User: The target is a lipoyl-binding domain-containing protein from Gracilibacillus, and the binder is an 89-residue minibinder.
Target sequence: MKKWIIMLMLTVLTLSACSSNNAEEGEEEERVATVEVTEVTKGDLQETRNFYARTMPNQTTPVIPQAAGEVDELEVENGEQVEEDDTLATIQTQRGNIDIDAPSDGVVSQLNAQAGSMVSTQDPLLVILDLDQLTIQLQVPDTQLSFFEEDETMTLSIDGNDHEATIEYIADATNDAGLFPVELSYDNQDTDYKAGITASVSVNETVAEDTLLVPTSAIIEENNEAYVFVTNDSQAKRVDVTIQAQQSETTAIETDDMAEGDQVITDGHLTITDNSDIQVAEEE
Starting binder: MKLVLTQIFTNEDGDTVEVDVYMDDSGTEADVILFFDLKDREESKEEIKEAVEQIIEQLQDAGVKSIQIVVFLKNKFGQYNFFMEKEVN

Co-folded model of the target and the binder:
Amino acid sequence: MKKWIIMLMLTVLTLSACSSNNAEEGEEEERVATVEVTEVTKGDLQETRNFYARTMPNQTTPVIPQAAGEVDELEVENGEQVEEDDTLATIQTQRGNIDIDAPSDGVVSQLNAQAGSMVSTQDPLLVILDLDQLTIQLQVPDTQLSFFEEDETMTLSIDGNDHEATIEYIADATNDAGLFPVELSYDNQDTDYKAGITASVSVNETVAEDTLLVPTSAIIEENNEAYVFVTNDSQAKRVDVTIQAQQSETTAIETDDMAEGDQVITDGHLTITDNSDIQVAEEE
Amino acid sequence: MKLVLTQIFTNEDGDTVEVDVYMDDSGTEADVILFFDLKDREESKEEIKEAVEQIIEQLQDAGVKSIQIVVFLKNKFGQYNFFMEKEVN
């Protein structure tokens, strides 16, 4: 039984994609196919992995009254900065008034009481947030742990602005999802970001080094084989390739039968075979 | 990656999920972050996975090929803790 009905408003995204969408009209005749080509390059292929988290306070300290009673006076309000031992409230108990003092420095949050409210020893009166530093907890697969080293810094993106964060802790064991928690600390004293906003870290891994690179659209996979078509004197020549790494727009390949600077067919190739006559589309 | 969509959904019980969608320029890669606020109700892994599957299916229907989904649950202090991740290529 579904608890959630999710319908994304993706029409804006499809309209953006449609502006780059071309009708493929190059496959008109059996004898000569019209194709589009791209030059083969040689280089490195990198994969970007993004890690997302919402920022957390460095510490959250619940302030629980030591006795039940009625709030006589509140000395603080939500959002107020306090220091350790500051009086937060006075509570009228059966034995007289007591003070509730801040156990730490920080910002008052989740204060819902007023003068006259009843408080107990079972529930926090408020919480104190340490927002001078923010904690960012990433979930990292074992294959990417090498990008993280304790006490090193990483670029942290918050609200589209780049910052430096320090790696404070790398877990020695995975969580239930099979990922290693990695904690970063960000000095928030000059930026005053709130806890609960989205932050990200990007890492780049070289997944193929010094290989031939072709557009992924040029790759044809059938019968457990991968191949491309290279142009040769107005004919398409099939070249079998080994895929080293494949991404949405670029694929790294290995083969002895082509080189950097060759022209591979990216469009119009689904109706041609080895040695088909072709002509390269001039526009589009 | 850029944030292209933020939507909030509410179930019959009044629980919410915020869905943030980040996409690359070509529209073929997406990172999706889910922030569940279950109002201190115990979560069910099946419930969360069904929501994730609905998102995956809709993105694939829109032509996205590589999808990463990260799920957070709101704790009693209002903070979002990691719950699960799923990748589809």
């Amino acid at each position: 039984m579904k608890k959630w009905i999710i319908m994304l408003m993706l029409t804006v995204l499809t309209l953006s994609a449609c502006s780059s969408n071309n009708a493929e009209e190059g496959e008109e005749e059996e004898r000569v196919a019209t194709v589009e080509v791209t030059e083969v390059t040689k280089g490195d292929l990198q994969e970007t992995r993004n890690f997302y988290a919402r920022t957390m306070p460095n510490q959250t300290t619940p302030v629980i009254p030591q006795a039940a009673g009625e709030v006589d006076e509140l000395e603080v309000e939500n959002g107020e900065q306090v220091e350790e031992d500051d009086t937060l409230a006075t509570i009228q108990t059966q034995r007289g008034n007591i003070d509730i003092d801040a156990p730490s420095d920080g910002v008052v949050s989740q204060l819902n009481a007023q003068a006259g409210s009843m408080v107990s020893t079972q529930d926090p009166l408020l919480v104190i947030l340490d927002l001078d530093q923010l904690t960012i907890q990433l979930q990292v697969p074992d294959t990417q742990l090498s990008f993280f080293e304790e006490d090193e810094t990483m670029t942290l993106s918050i609200d589209g602005n780049d910052h430096e964060a320090t790696i404070e802790y790398i877990a020695d064991a995975t969580n239930d999802a099979g990922l290693f928690p990695v904690e970063l600390s960000y000095d928030n004293q000059d930026t005053d970001y709130k806890a609960g906003i989205t932050a990200s870290v990007s890492v780049n891994e070289t997944v193929a080094e010094d290989t031939l690179l072709v557009p992924t659209s040029a790759i044809i996979e059938e019968n457990n084989e991968a191949y491309v078509f290279v142009t040769n004197d107005s004919q398409a020549k099939r070249v079998d390739v080994t895929i080293q790494a494949q991404q949405s727009e670029t694929t790294a390949i290995e083969t002895d039968d082509m080189a950097e600077g060759d022209q591979v067919i990216t469009d119009g190739h689904l109706t041609i075979t080895d040695n088909s006559d072709i002509q390269v589309a001039e526009e589009e | 990656m850029k944030l292209v969509l933020t939507q909030i959904f509410t179930n019959e019980d009044g629980d919410t999920v915020e869905v943030d969608v980040y996409m690359d320029d070509s529209g073929t890669e997406a990172d999706v972050i889910l922030f569940f606020d279950l109002k201190d109700r115990e979560e069910s892994k099946e419930e969360i996975k069904e929501a994730v599957e609905q998102i995956i299916e809709q993105l694939q229907d829109a032509g996205v090929k590589s999808i990463q989904i990260v799920v957070f649950l709101k704790n009693k202090f209002g903070q979002y803790n990691f719950f699960m991740e799923k990748e589809v290529n």
Every structure and every effect on binding discussed here comes from a computer model, not from a laboratory test.
The first round is D20E + E85Y. On strand 2, D20 barely reaches the target's R54 and T198. On strand 5, E85 forms a salt bridge with target R49 and packs against L179. Would this variant be preferred over the starting design?

Model: Yes, it is predicted to bind better, and it becomes the running best. E20 now forms a salt bridge with target R54 and a hydrogen bond with T198. Y85 keeps L179 but gives up the R49 salt bridge, and the binder's E47 loses its contacts with target W4. Glutamate's extra length probably helps it reach R54, though the two mutations were only tested together.

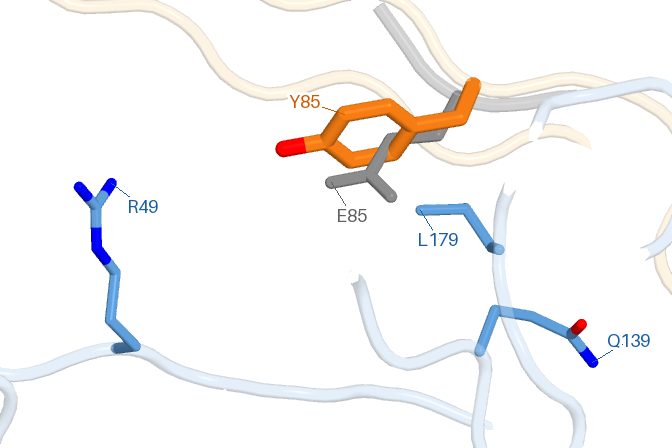
Close-up of E85Y with target residues R49, Q139 and L179; the old side chain is gray, the new one orange and the target's residues blue. Here and below, any dashes link polar atoms that lie close in one sampled model; the description keeps to bonds found in a majority of the models.

User: Next is Y22Q + F72Y. Y22, on strand 2, packs against target Y52, and F72, on strand 4, sits against A53. Keep or toss, binding-wise?

Model: Toss; predicted binding worsens by a wide margin, and the running best stands. The model no longer places either new side chain with confidence, so there are no new contacts to read. Losing an aromatic ring beside Y52 may contribute, but the pair can't be separated.

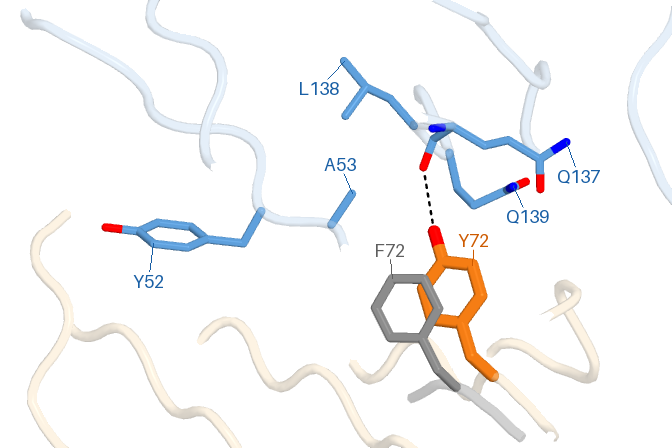
Close-up of F72Y with target residues Y52, A53, Q137, L138 and Q139.

User: Now L5W + Q7L + G78L. On strand 1, L5 packs against target L8 and M9; Q7 touches the same two and hydrogen-bonds to the backbone of M7 and M9. G78, on strand 5, only grazes Q110. Up, down, or flat?

Model: Flat, by prediction, so the running best is unchanged. W5 shifts to target L10, L7 keeps only L8, and L78 still just grazes Q110. The binder's F9 also loses L8. Greasy side chains suit this greasy stretch, which may offset the lost hydrogen bonds.

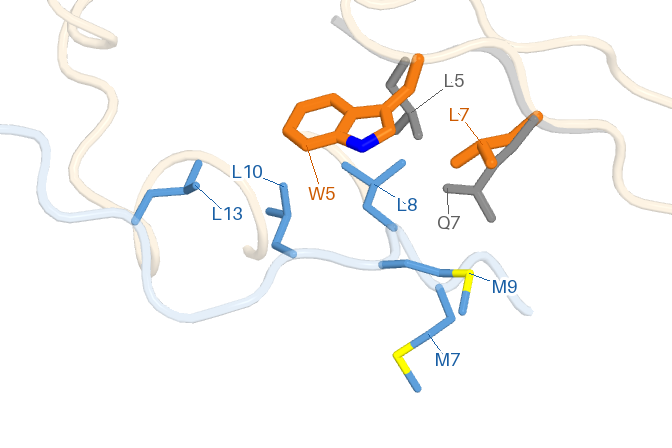
Close-up of Q7L and L5W with target residues M7, L8, M9, L10 and L13.

User: Then L73Y + Q79F + Y85E, which puts the original glutamate back at 85. L73, on strand 4, has no steady target contact. Q79, on strand 5, packs against target P57 and hydrogen-bonds to T60, while Y85 packs against L179. Is this an improvement over the running best?

Model: Yes, a predicted improvement, and all three mutations carry forward. F79 now packs against target M56, P57, L129 and A195. E85 regains its salt bridge with R49 and keeps L179; Y73 still touches nothing steadily. The likeliest reason is that an aromatic ring suits the mostly nonpolar pocket around 79 better than an amide does, but E85 could share the credit.

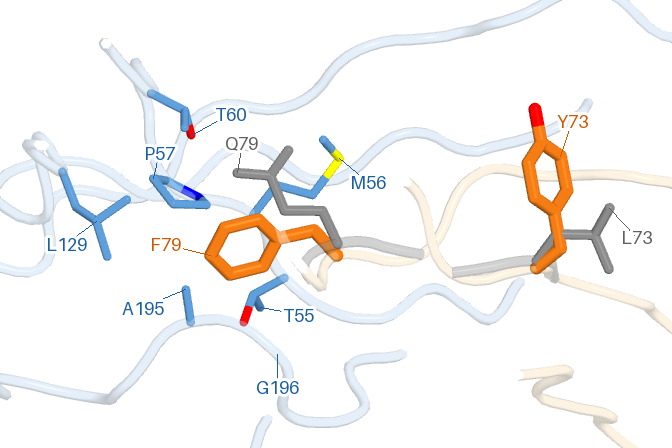
Close-up of Q79F and L73Y with target residues T55, M56, P57, T60, L129, A195 and G196.

User: What about Q7W + F36I? Q7 still has its backbone hydrogen bonds to target M7 and M9 and its packing on L8 and M9. F36, on strand 3, packs against W4. Would this variant be preferred?

Model: No, the running best is predicted to bind better. W7 loses all of those contacts and only brushes target T11, while I36 loses W4. Nearby, L5 lets go of L8 and M9, and F9 of I6; E47 gains M1. Tryptophan's bulk may be disturbing strand 1, though F36I could also be at fault.

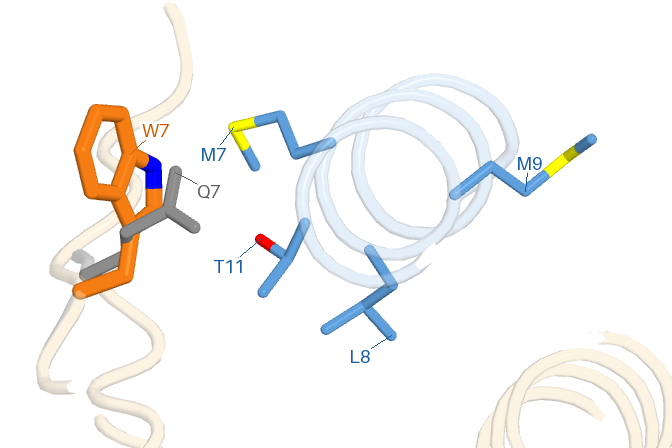
Close-up of Q7W with target residues M7, L8, M9 and T11.

User: Next, R41K + F77N. R41, on helix 1, has no steady target contact. F77, in a loop, packs against target T60 and P62, and its own backbone hydrogen-bonds to Q110. Keep or toss?

Model: Either; predicted binding is unaffected, and the running best stays. K41 also lacks a steady contact. N77 loses the packing but keeps the Q110 hydrogen bond, plausibly because the binder's backbone makes it, whatever the side chain.

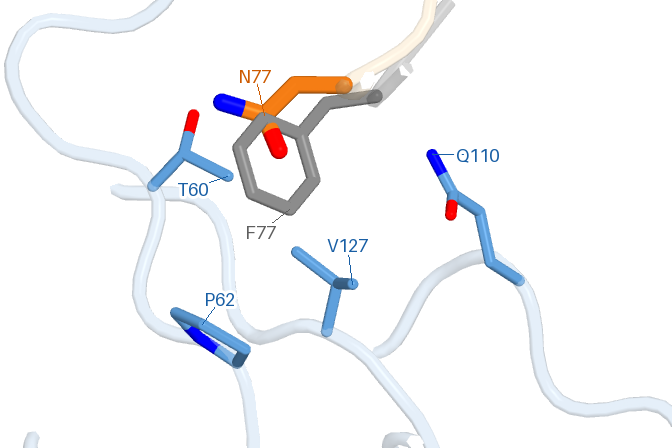
Close-up of F77N with target residues T60, P62, Q110 and V127.

User: Now D13N + F72W. D13, in a loop, packs against target K3 and forms a salt bridge with it; F72 packs against A53. Up, down, or flat?

Model: Down, and steeply, in the predictions; the mutations are dropped. N13 packs on target K2 without any salt bridge, and W72 still sits on A53. Q58 gains L8, but Q68 loses its hydrogen bond to the backbone of N50. Asparagine has no charge to offer a lysine, which may explain part of the drop; the larger ring at 72 may matter too.

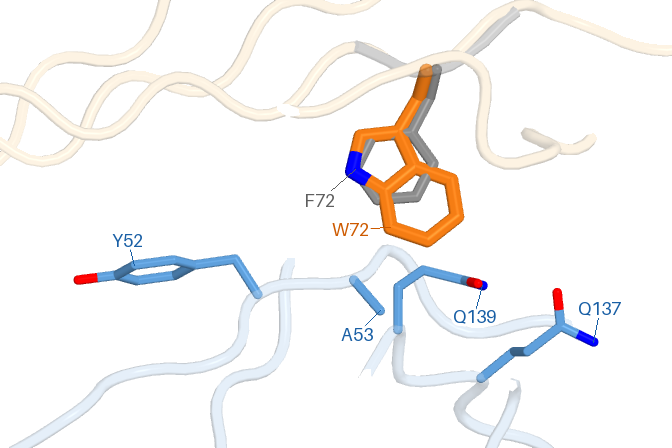
Close-up of F72W with target residues Y52, A53, Q137 and Q139.

User: And V19Y + N75S? V19, on strand 2, barely meets target L8, and N75, on strand 4, has no steady contact. Is it an improvement?

Model: No, it's a predicted step backward, and the running best holds. Y19 does gain packing on target I6 and L8 and a hydrogen bond to the backbone of M7, and Q58 gains L8. But L5 loses L8 and M9, and Q7 loses its hydrogen bond to M7. The large new side chain probably competes with its neighbors for the same stretch. S75 still touches nothing steadily.

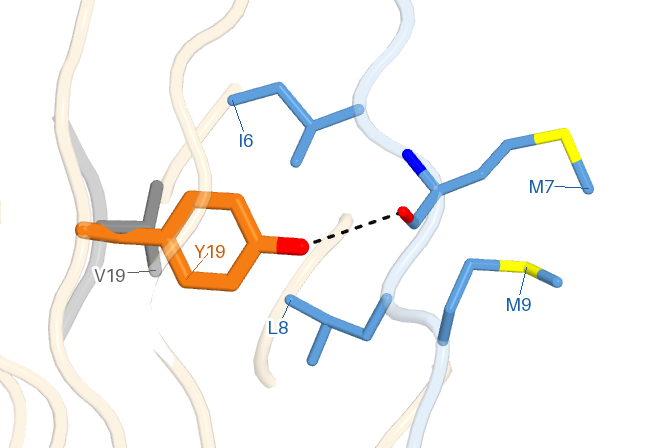
Close-up of V19Y with target residues I6, M7, L8 and M9.

User: Consider L38Y + E47F + Y80F. L38, in a loop, barely touches target W4. E47, on helix 1, packs against K3 and forms a salt bridge with it. Y80, on strand 5, packs against R54. Would this variant be preferred?

Model: No, the running best is predicted to bind better. F47 swaps the salt bridge for packing on target K2 and I5, F80 only grazes R54 and M56, and Y38 adds little. L5 moves from L8 and M9 to V12, and Q7 loses its M7 hydrogen bond, though F9 gains W4. Losing a negative charge beside lysines is one plausible cause among three mutations.

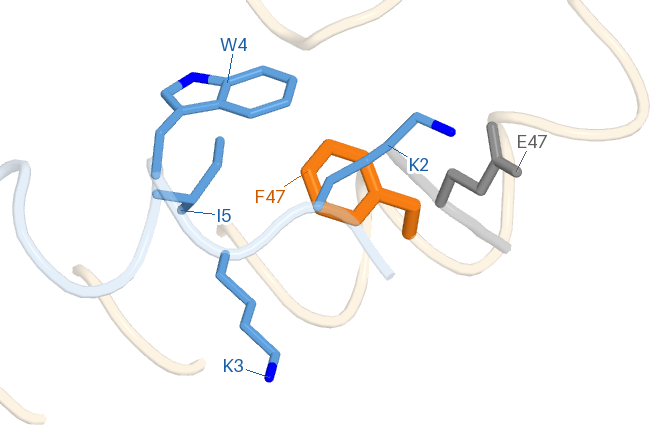
Close-up of E47F with target residues K2, K3, W4 and I5.

User: Next, R41L + E85T. R41 has no steady target contact, while E85 has its R49 salt bridge and its packing on L179. Keep or toss?

Model: Keep; predicted binding improves, and both mutations join the running best. Yet T85 loses the salt bridge and barely touches target L179, and L41 still has no steady contact. F9 gains W4 and D13 gains K2. Removing a positive charge from the side facing the target's lysines might help, but the contacts don't settle it.

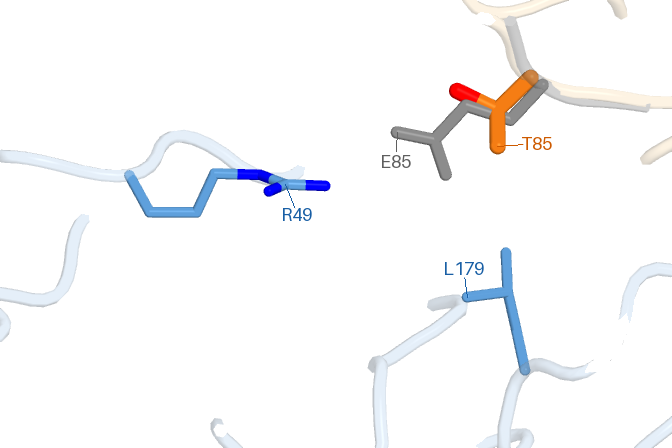
Close-up of E85T with target residues R49 and L179.

User: Now T16K + E20V. T16, on strand 2, barely touches target W4. E20 holds the salt bridge with R54 and the hydrogen bond with T198. Up, down, or flat?

Model: Down, by a large predicted margin; the running best is untouched. V20 has no steady target contact, and K16 touches W4 as faintly as T16 did. Valine can neither pair with arginine's charge nor hydrogen-bond through its side chain, a likely cause, though K16 isn't cleared.

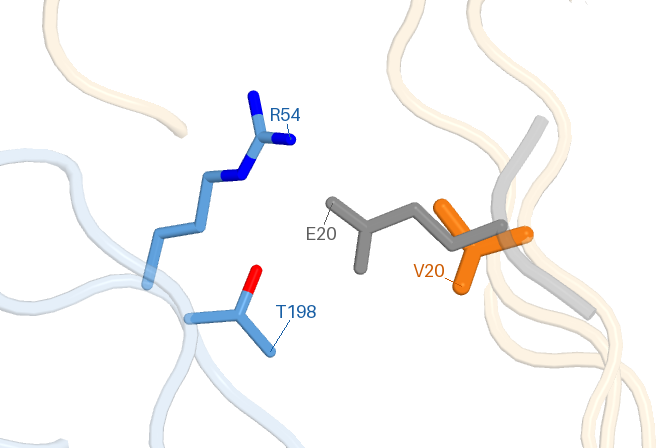
Close-up of E20V with target residues R54 and T198.

User: Then V52K + S66V + Y80A. V52, on helix 1, and S66, on strand 4, have no steady contacts; Y80 packs against target R54. Is it an improvement?

Model: No, it's predicted to be on par, so the running best stays. A80 still packs on R54, and K52 and V66 remain without steady contacts. D13 and E47 gain contacts with K3, and Y22 gains T198, while L5 loses M9, D13 loses K2 and F79 loses M56. These gains and losses may roughly cancel.

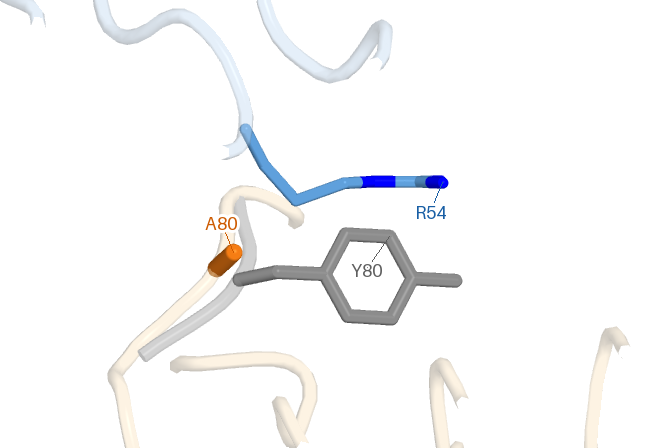
Close-up of Y80A with target residue R54.

User: What about F35L + E87D? F35, on strand 3, packs against target R54, and E87, on strand 5, forms a salt bridge with R49. Would this variant be preferred?

Model: No; neither is predicted to bind better, and the running best remains. L35 keeps R54, but D87 loses R49, perhaps because aspartate is shorter. E18 also loses its salt bridge with R54, and F79 loses M56, while V70 gains Y52 and F72 gains R54.

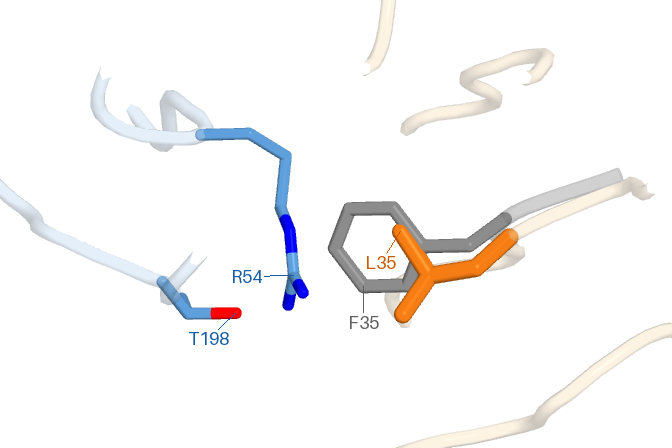
Close-up of F35L with target residues R54 and T198.

User: Next, Q7G + Q54I. Q7 has its usual contacts with target M7, L8 and M9. Q54, on helix 1, hydrogen-bonds to the backbone of W4 and I6. Keep or toss?

Model: Either; binding is predicted to be unaffected, and the running best stays. That is surprising, because G7 and I54 both lose their steady contacts. A51 also loses W4, I55 loses I6, and Q58 loses its hydrogen bond to the backbone of I6; E20 gains packing on T198. The contacts don't explain the tie.

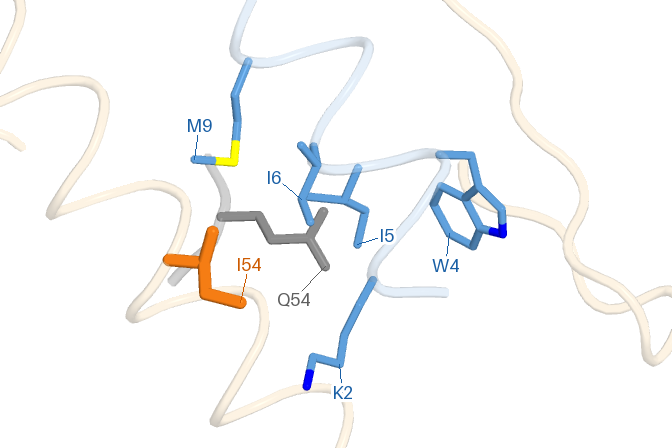
Close-up of Q54I with target residues K2, W4, I5, I6 and M9.

User: And L5M + F35Y + F72Y? L5 packs against target L8 and M9, F35 against R54, and F72 against A53. Up, down, or flat?

Model: Down, and by a lot, according to the predictions; the running best stands. Yet M5 keeps both partners, Y35 keeps R54 and adds a hydrogen bond to T198, and Y72 keeps A53 and adds one to the backbone of Y52. The contacts give no reason for the drop.

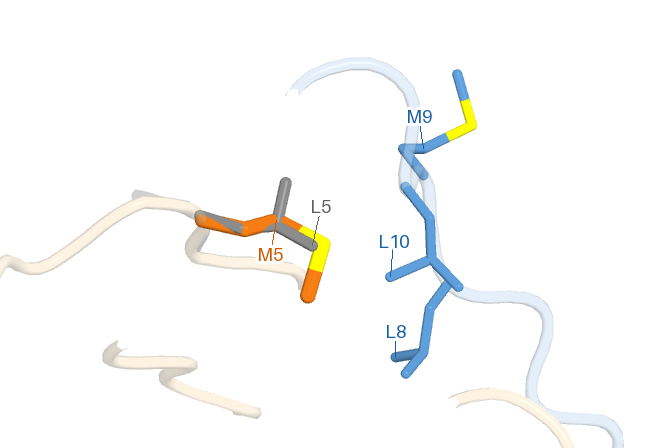
Close-up of L5M with target residues L8, M9 and L10.

User: Which design finishes as the overall best?

Model: The one carrying D20E, R41L, L73Y, Q79F and E85T, predicted to bind far better than the starting design.
Final binder: MKLVLTQIFTNEDGDTVEVEVYMDDSGTEADVILFFDLKDLEESKEEIKEAVEQIIEQLQDAGVKSIQIVVFYKNKFGFYNFFMTKEVN

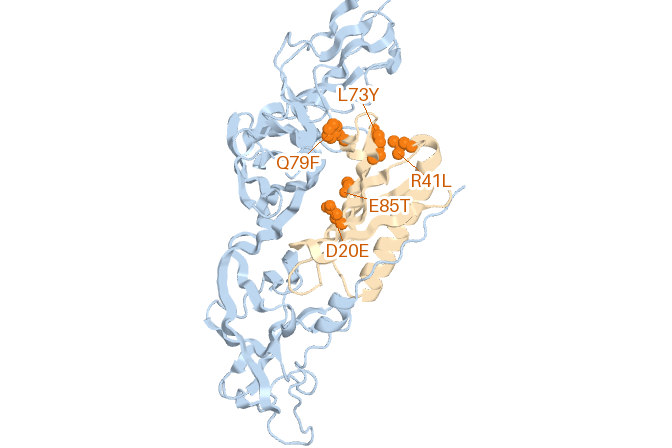
The whole final complex, with the target pale blue, the binder pale orange and the side chains that differ from the start shown as orange spheres.

User: So what does this target want from a binder?

Model: The predictions favor a greasy strand 1, with L5 and F9 along the target's W4 to M9 stretch, backed by A51, I55 and L59 on helix 1. Q7, Q54 and Q58 add hydrogen bonds to that stretch's backbone, but Q7 and Q54 look replaceable: Q7L and Q7G sit in tied rounds, and Q54I in one of them. Bulk is riskier there, since Q7W and V19Y both appear in losing rounds.

At 20, the predictions favor a glutamate that reaches R54 and T198. At 79, they favor a large aromatic side chain among M56, P57, L129 and A195. Near K2 and K3, negative charge at 13 and 47 looks sensible, and positive charge is best avoided. F72 is best left alone: every round that changes it falls far behind, though never with F72 changed by itself.

Salt bridges with R49 seem less essential, as E85T is in a winning round and E87D in a tied one. Positions 35 and 80 tolerate a smaller nonpolar side chain in tied rounds. Most mutations came in groups, so these are leads to test one at a time, and a new contact alone doesn't promise better predicted binding.